Mutating an antibody Fv against a histidine phosphatase family protein

The surface that the binder covers is mostly loop, rich in aromatic and other hydrophobic side chains interspersed with charged ones, and bordered by strands and a little helix. It belongs to a histidine phosphatase family protein, possibly just one domain of it.

Target sequence: MKEIIRTEYVIEKNGLYYNDYNNTVKWFDTPFYMDSVFVDKEAAEKFAEKYNATVRKFIITAEVEEN

Starting antibody Fv: VH: QVQLKESGPGLVAPSQSLSITCTVSGFSITYSFVNWVRQPPEKGLEWLGMIDGKGDGDYNSALKSRLSITKDNSKSQVFLKMNSLQTDDTARYYCAMLESYIYETYWGQGTLVTVSA VL: NIMMTQSPSSLAVSAGEKVTMSCKSSQSVLSEPQGVIKLAWYQQKPGQSPKLLIYWASTRASGVPDRFTGSGSGTDFTLTINSVQTEDLAVYYCHQSLSSETFGGGTKLEIK

In silico complex, binder last:
């Protein structure tokens, strides 16, 4: 049984993902960086509009391993 | 599982250059940021710099003129070079992944570098 | 350059006691675009590499016990250990990653 722990947001354009390490915007092949994640949906949507990009849900789940 | 292993010279004479290799297994460095951090004996942590997934670097401004971080994705290796070593550069040098999103960090065991005449 | 100042530099307590330690940044470490505070706490036990405890000022990393609580905003941050255990003997570092990266000087926790 899979439970949603939290929902966060990433910004995607043309298969690439926003990242702002050191206040420098870059687009990477993967969203799996702490500098790519938005916790506020409205902030993500505002920022995605600036880049004509799409907000994607980044869903963190948990489940009990049965073995 | 992700593992990082530093390999360095151990002992270096003053004014010489330091070269350390970080070998990464269990994760692709093509998609990771790799950081270098040092710790003098019985002192705190000092961030030296990093290299991102595209090969671009960022450096501690106080040390930037002496540092170079590069990588070889095909060998899964990240390289630290530091010039003009002095005795206060004696430290344990770590490579680390500090920006992994799974909210975990991965650190090597570090390698001790002693700068001594 | 964002400077990180930790206090106290060391303290000693008995197991079961509450511990509070401070981290102050020279400027805000809030990411305005992402809406997150780029402030982390690391634990370094004797002879070990550092381990992440807290990120985004208050979010516990995976596997970190509930007794560790991060709090704060602006430039003032606190790590609290509600009931210290003997295995908590370590140096604790705060860390910012908004503009390059900076570790604080550390707070050494000893258990009587």
């Amino acid at each position: 049984m899979k439970e949603i722990i939290r929902t966060e947001y990433v910004i995607e354009k043309n298969g690439l993902y926003y990242n702002d390490y050191n206040n420098t915007v870059k687009w990477f092949d993967t969203p799996f960086y702490m500098d790519s994640v938005f916790v506020d949906k409205e902030a993500a949507e505002k920022f995605a509009e600036k880049y004509n990009a799409t907000v994607r849900k980044f869903i963190i789940t948990a489940e009990v391993e049965e073995n | 599982q992700v593992q990082l292993k530093e390999s360095g010279p151990g002992l270096v004479a003053p004014s010489q250059s330091l070269s350390i290799t970080c070998t990464v297994s269990g994760f692709s460095i093509t998609y990771s940021f790799v950081n270098w951090v040092r710790q003098p004996p019985e002192k705190g942590l000092e961030w030296l710099g990093m290299i991102d997934g595209k090969g671009d670097g960022d450096y501690n401004s106080a040390l930037k003129s002496r540092l170079s971080i590069t990588k070889d994705n095909s060998k899964s290796q990240v390289f630290l070079k530091m010039n003009s070593l002095q005795t206060d550069d004696t430290a344990r040098y770590y490579c680390a992944m500090l920006e992994s999103y799974i909210y975990e960090t991965y650190w090597g065991q570090g390698t001790l570098v002693t700068v001594s005449a | 350059n964002i400077m990180m100042t930790q206090s106290p530099s060391s303290l000693a307590v008995s197991a079961g006691e509450k511990v509070t330690m401070s981290c102050k940044s020279s400027q805000s470490v809030l990411s305005e675009p992402q809406g997150v505070i780029k402030l982390a706490w690391y634990q370094q036990k004797p002879g070990q590499s550092p381990k992440l405890l807290i990120y985004w000022a208050s979010t516990r990393a995976s596997g970190v016990p509930d007794r560790f609580t991060g709090s704060g905003s602006g430039t003032d941050f606190t790590l609290t250990i509600n009931s210290v255990q003997t295995e908590d003997l370590a140096v604790y570092y705060c860390h910012q990653s908004l503009s390059s990266e900076t570790f604080g000087g550390g707070t050494k926790l000893e258990i009587k």

HC and LC denote the binder's heavy and light chains, and residues without either label are the target's. Numbering runs sequentially along each chain, not by an antibody scheme. All structures and binding outcomes here are computed; none was measured. Each round mutates the best design so far and is compared with it.

Round 1. Q: LC Glu101, in CDR-L3, lies against the target's Tyr21. What does LC E101Q do? A: It scores above the starting design and is carried forward. The glutamine keeps the contact and adds a hydrogen bond to Tyr21. A neutral amide, able to both donate and accept hydrogen bonds, probably suits this spot better than a charge.

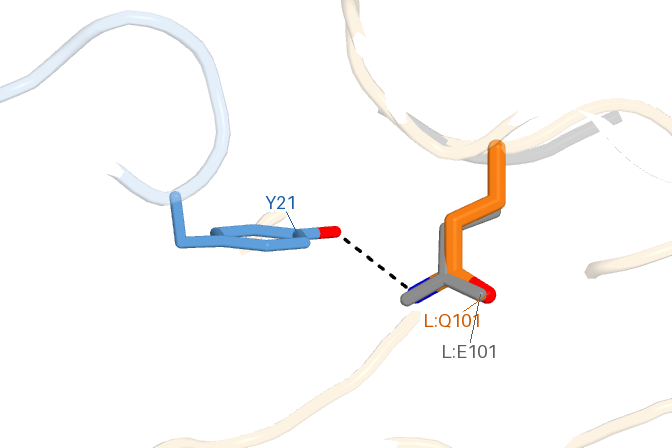
LC E101Q beside Tyr21, with the old side chain gray, the new one orange and the target's residues blue. Only one of the repeated predictions is pictured each time, with dashes for its possible hydrogen bonds; the text counts only contacts that most of the models share.

Round 2. Q: LC Ser97, in CDR-L3, has no consistent contact with the target. How does LC S97T fare? A: It scores level with the best design so far and is not kept. Threonine only grazes Tyr21 and Asn22, so its extra methyl group seems to find little to do.

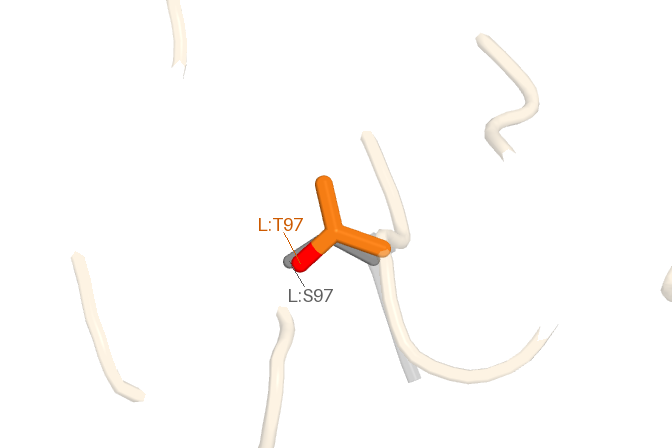
LC S97T, with no target residue close enough to be drawn.

Round 3. Q: HC Tyr101, in CDR-H3, hydrogen bonds to Arg6 and Glu8, pairs backbones with Phe32, and nestles among Phe32, Tyr33, Met34, Val37, Phe58 and Ile60. What follows from HC Y101F? A: The score is about the same, and tyrosine stays. Phenylalanine retains only the packing against Phe32, while HC Tyr103 gains a hydrogen bond to Glu8 and contact with Met34. That neighbor may compensate, though the contacts do not fully explain so mild a result.

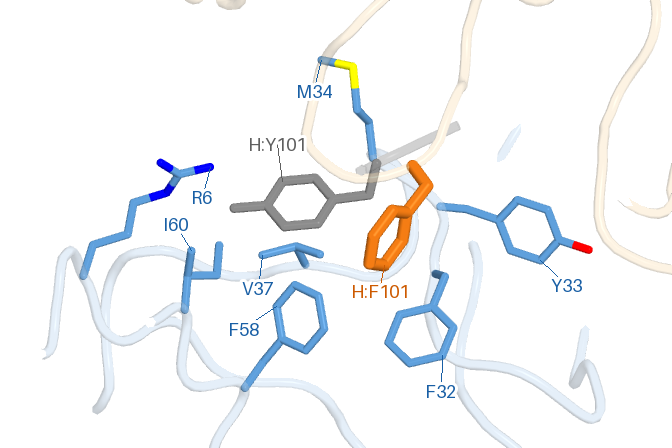
HC Y101F with Arg6, Phe32, Tyr33, Met34, Val37, Phe58 and Ile60.

Round 4. Q: LC Ser99, in CDR-L3, just brushes Asn22. What is the effect of LC S99N? A: The score holds steady, and the mutation is left behind. Asparagine is equally marginal. LC Leu98 gains contact with Asn23, while LC Val36 loses Val39 and LC Trp56 loses Glu8, shifts that appear to balance out.

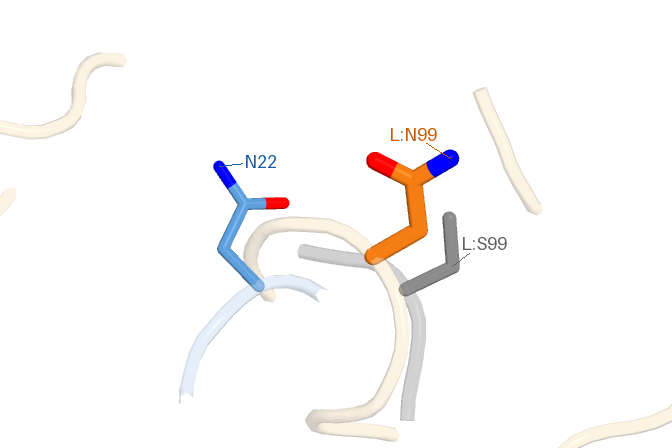
LC S99N near Asn22.

Round 5. Q: HC Asp56, in CDR-H2, forms a salt bridge with Lys26. How does HC D56S compare? A: It scores below the best design so far, so aspartate remains. Serine still hydrogen bonds to Lys26, but a neutral hydroxyl presumably cannot replace the attraction between opposite charges.

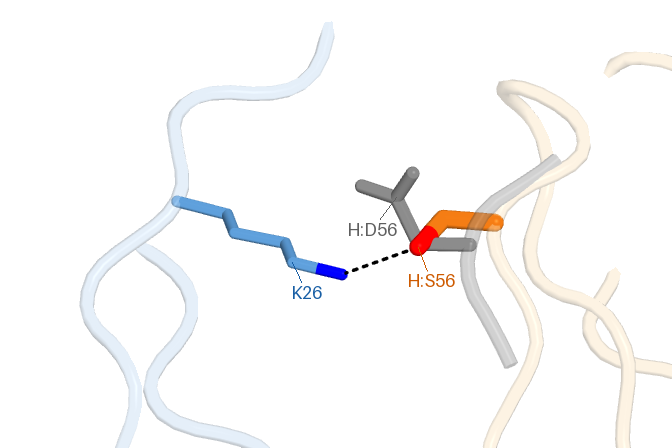
HC D56S beside Lys26.

Round 6. Q: HC Asp58, in CDR-H2, rests against Tyr21 and hydrogen bonds to it and to Asn22. What happens with HC D58F? A: The variant scores below the best design so far and is dropped. The ring touches Tyr21, Asn22 and Thr24 but cannot make those hydrogen bonds. LC Gln101 also loses its packing against Tyr21, and LC Gln34 against Asp20 and Val37. Hydrophobic bulk seems a poor trade for polar bonding here.

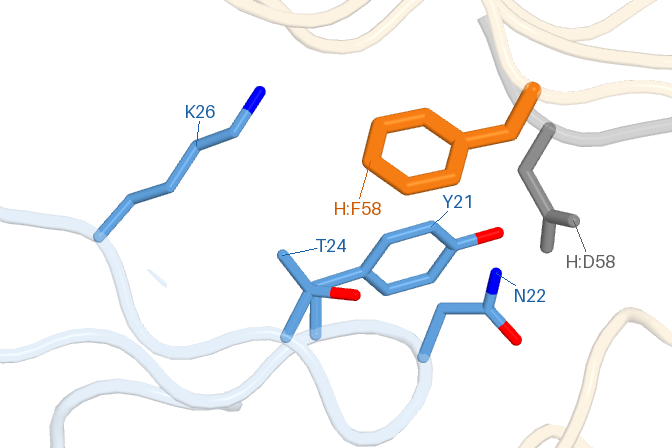
HC D58F with Tyr21, Asn22, Thr24 and Lys26.

Round 7. Q: HC Tyr103, in CDR-H3, leans on Arg6 and hydrogen bonds to it. Where does HC Y103W land? A: It roughly ties with the best design so far, which stands. Tryptophan makes no lasting contact with the target, suggesting that this link to Arg6 contributes little.

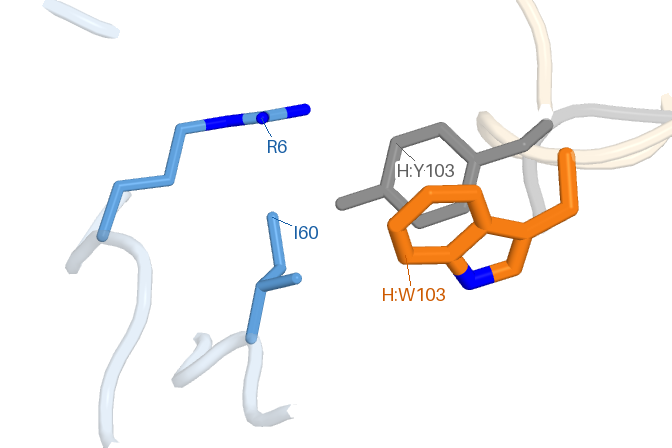
HC Y103W with Arg6 and Ile60.

Round 8. Q: HC Gly53, in CDR-H2, makes only glancing contact with Phe28 and Tyr33. What does HC G53P do? A: It scores far above the best design so far and is carried forward alongside LC E101Q. Proline settles against both aromatic rings. Elsewhere, HC Tyr101 gains packing against Glu8, LC Trp56 loses it, and LC Gln34 loses packing against Asp20 and Val37. Proline likely helps by supplying hydrophobic surface where glycine had no side chain, and it may also stiffen the loop.

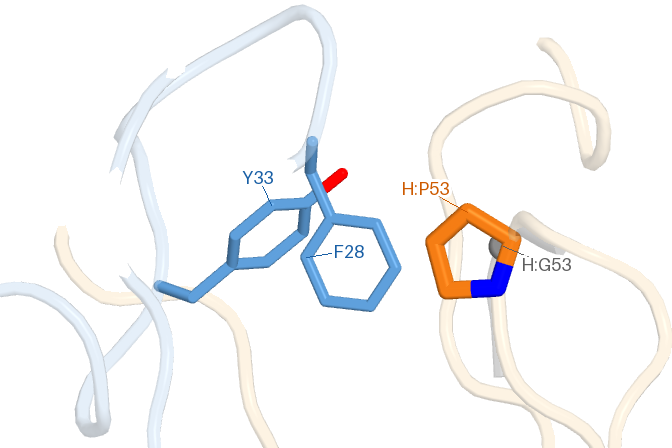
HC G53P beside Phe28 and Tyr33.

Round 9. Q: HC Tyr101 now lies against Glu8, Tyr33, Met34, Val37, Phe58 and Ile60, with hydrogen bonds to Arg6, Glu8 and the Phe32 backbone. How does HC Y101S fare? A: It scores below the best design so far and is discarded. Serine merely skims Phe32, Tyr33 and Met34. The loop's contacts shift: HC Ser100 takes over a backbone bond to Met34 from HC Glu99, and HC Ile102 meets Tyr33 and Met34. Since phenylalanine was tolerated earlier, the ring probably matters more than the hydroxyl.

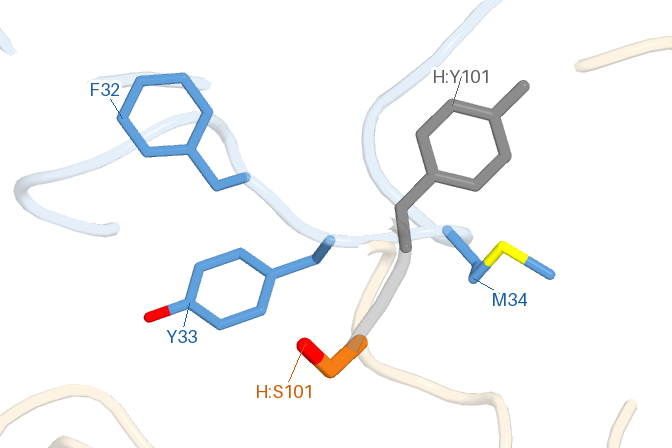
HC Y101S with Phe32, Tyr33 and Met34, the old binder laid onto the new pose.

Round 10. Q: LC Ser100, in CDR-L3, makes a backbone hydrogen bond to Asn22. What comes of LC S100N? A: The result scores far below the best design so far, and serine stays. The bond survives, but HC Asp58 loses its hold on Tyr21. HC Asn35 and HC Glu99 engage that tyrosine instead, and LC Leu98 pairs backbones with Asn23. The larger side chain may disturb the arrangement around Tyr21, although the contacts leave the size of the drop unexplained.

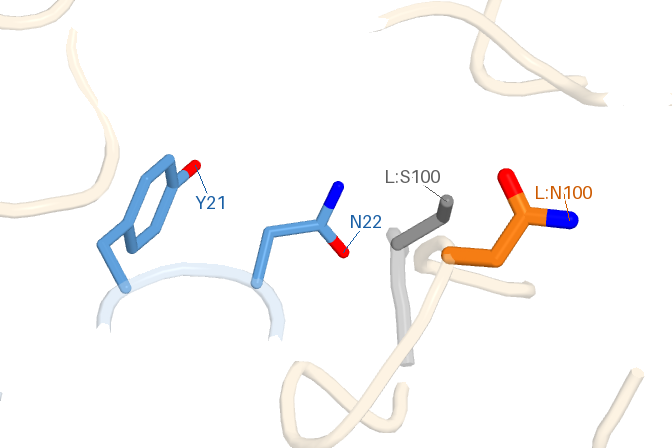
LC S100N with Tyr21 and Asn22.

Round 11. Q: HC Ile102, in CDR-H3, sits against Phe32 and Phe58. What is the effect of HC I102S? A: It scores below the best design so far and is not adopted. Serine has no stable target contact. HC Tyr101 loses its bonds to Arg6 and Glu8, and HC Glu99 loses its backbone bond to Met34 and approaches the like-charged Asp35. HC Tyr101 does gain Phe32, and HC Tyr103 bonds to Glu8. The isoleucine likely both covers the two rings and steadies the loop.

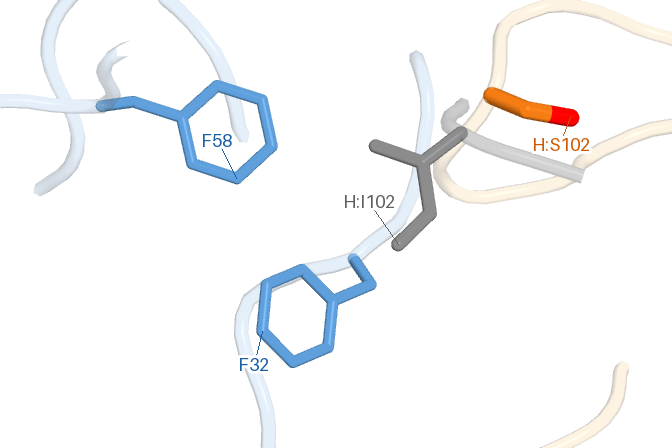
HC I102S with Phe32 and Phe58.

Round 12. Q: HC Phe33, in CDR-H1, touches Tyr21, Phe28 and Tyr33. How does HC F33I compare? A: It scores far below the best design so far, so phenylalanine is retained. The modelled binding arrangement is too uncertain to read new contacts from. Plausibly, a shorter, branched side chain cannot span three aromatic neighbors as a flat ring does.

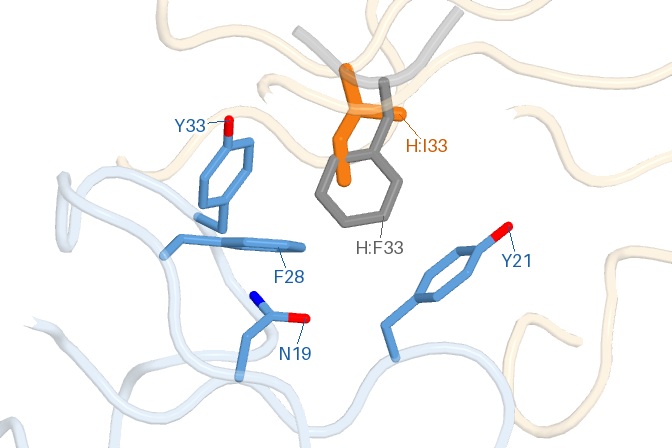
HC F33I with Asn19, Tyr21, Phe28 and Tyr33.

Round 13. Q: LC Ser99 still only grazes Asn22. What happens with LC S99V? A: The score is essentially unchanged, and serine remains. Valine lightly brushes Asn22 and Asn23. With serine, asparagine and valine all faring alike, this position appears peripheral.

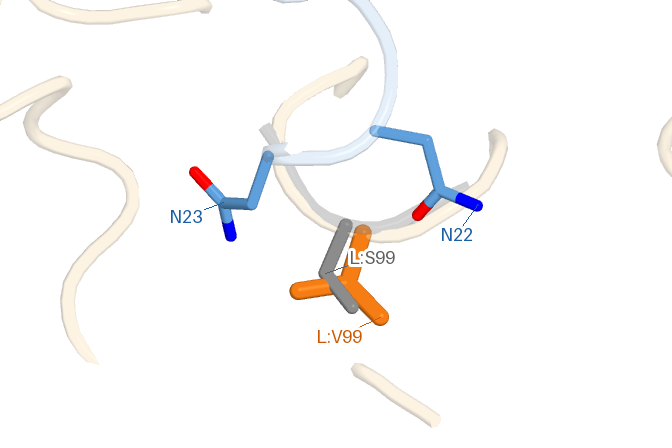
LC S99V near Asn22 and Asn23.

Round 14. Q: LC Tyr55, a framework residue, hydrogen bonds to Arg6 and lies against Met34. Where does LC Y55F land? A: It scores on a par with the best design so far and is set aside. The ring keeps Met34 while the bond to Arg6 disappears. That bond is probably worth little, perhaps because water can satisfy the arginine instead.

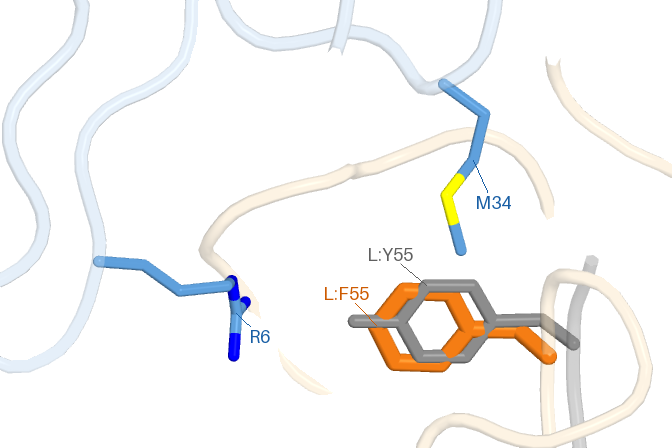
LC Y55F with Arg6 and Met34.

Round 15. Q: LC Pro33, in CDR-L1, rests on Phe47 in a target helix. What does LC P33T do? A: This variant scores below the best design so far, and proline stays. Threonine keeps Phe47 and adds a hydrogen bond to Asp20, while HC Tyr101 loses packing against Glu8. The contacts alone do not account for the decline; proline may hold the loop in a useful shape.

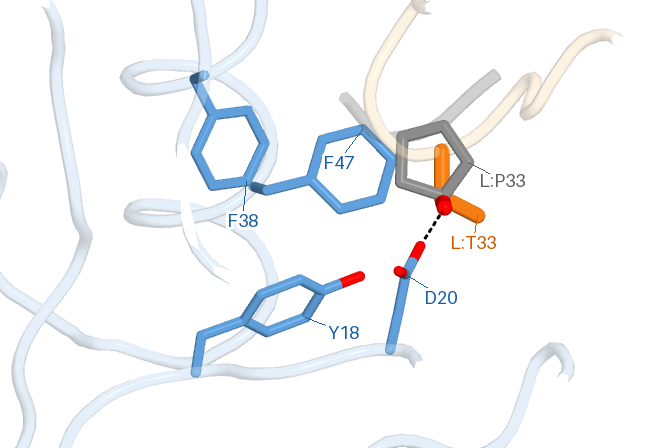
LC P33T with Tyr18, Asp20, Phe38 and Phe47.

Round 16. Q: LC Trp56, in CDR-L2, covers Val37 and Val39. What follows from LC W56L? A: It scores far below the best design so far and is dropped. Leucine reaches Met34 but neither valine, and both LC Tyr55 and HC Glu99 lose their contacts with Met34. LC Gln34 gains a bond to the Asp35 backbone, apparently too little to replace the broad face of tryptophan.

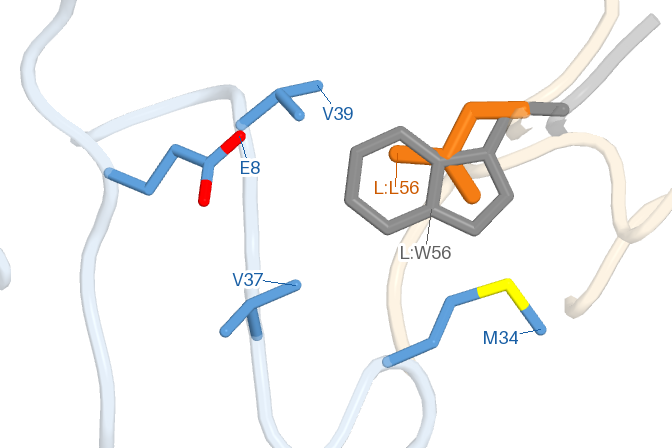
LC W56L with Glu8, Met34, Val37 and Val39.

Round 17. Q: HC Tyr31, in CDR-H1, lies against Thr30 and makes a backbone hydrogen bond to Tyr33. How does HC Y31F fare? A: It scores about even with the best design so far and is not kept. Both contacts persist, consistent with neither needing the hydroxyl.

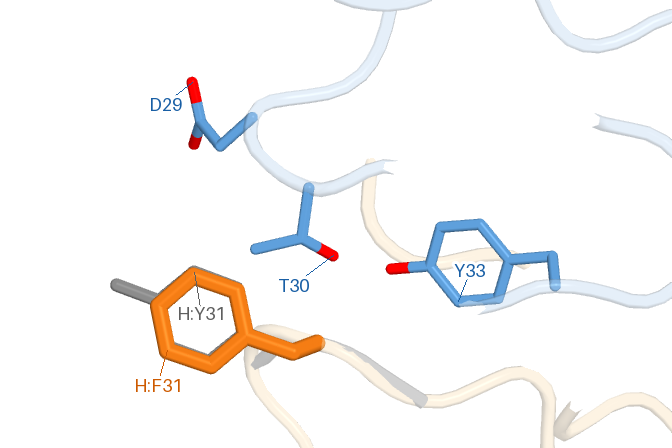
HC Y31F with Asp29, Thr30 and Tyr33.

The best design overall is LC E101Q + HC G53P. It scores far above the start, and its interface is predicted with confidence.

Final sequence: VH: QVQLKESGPGLVAPSQSLSITCTVSGFSITYSFVNWVRQPPEKGLEWLGMIDPKGDGDYNSALKSRLSITKDNSKSQVFLKMNSLQTDDTARYYCAMLESYIYETYWGQGTLVTVSA VL: NIMMTQSPSSLAVSAGEKVTMSCKSSQSVLSEPQGVIKLAWYQQKPGQSPKLLIYWASTRASGVPDRFTGSGSGTDFTLTINSVQTEDLAVYYCHQSLSSQTFGGGTKLEIK

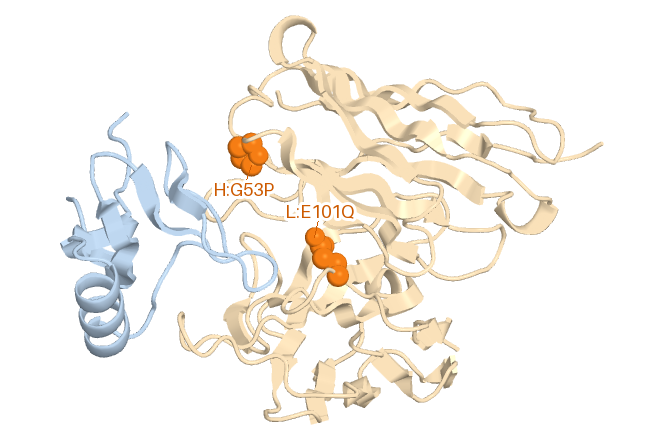
The whole final complex, with the target pale blue, the binder pale orange and the side chains that differ from the start as orange spheres.

For this target, the predictions favor shape-matched rings and hydrophobic side chains over its nonpolar patches. The cluster of Tyr21, Phe28 and Tyr33 wants phenylalanine at HC 33, with proline at HC 53 against the latter two. The patch around Phe32 and Phe58 wants an aromatic ring at HC 101 and a hydrophobic residue such as isoleucine at HC 102. Val37 and Val39 suit tryptophan at LC 56, and proline is favored at LC 33, beside Phe47.

On the polar side, the predictions favor aspartate at HC 56 opposite Lys26 and, around Tyr21 and Asn22, aspartate at HC 58, neutral glutamine at LC 101 and a small serine at LC 100. The substitutions tried at LC 97, LC 99 and HC 103 make little difference, as does removing the hydroxyl at HC 31, HC 101 or LC 55.

They argue against shrinking the large hydrophobic side chains, removing the charge at HC 56, adding bulk at HC 58 or LC 100, and trading the LC 33 proline for a hydrogen bond.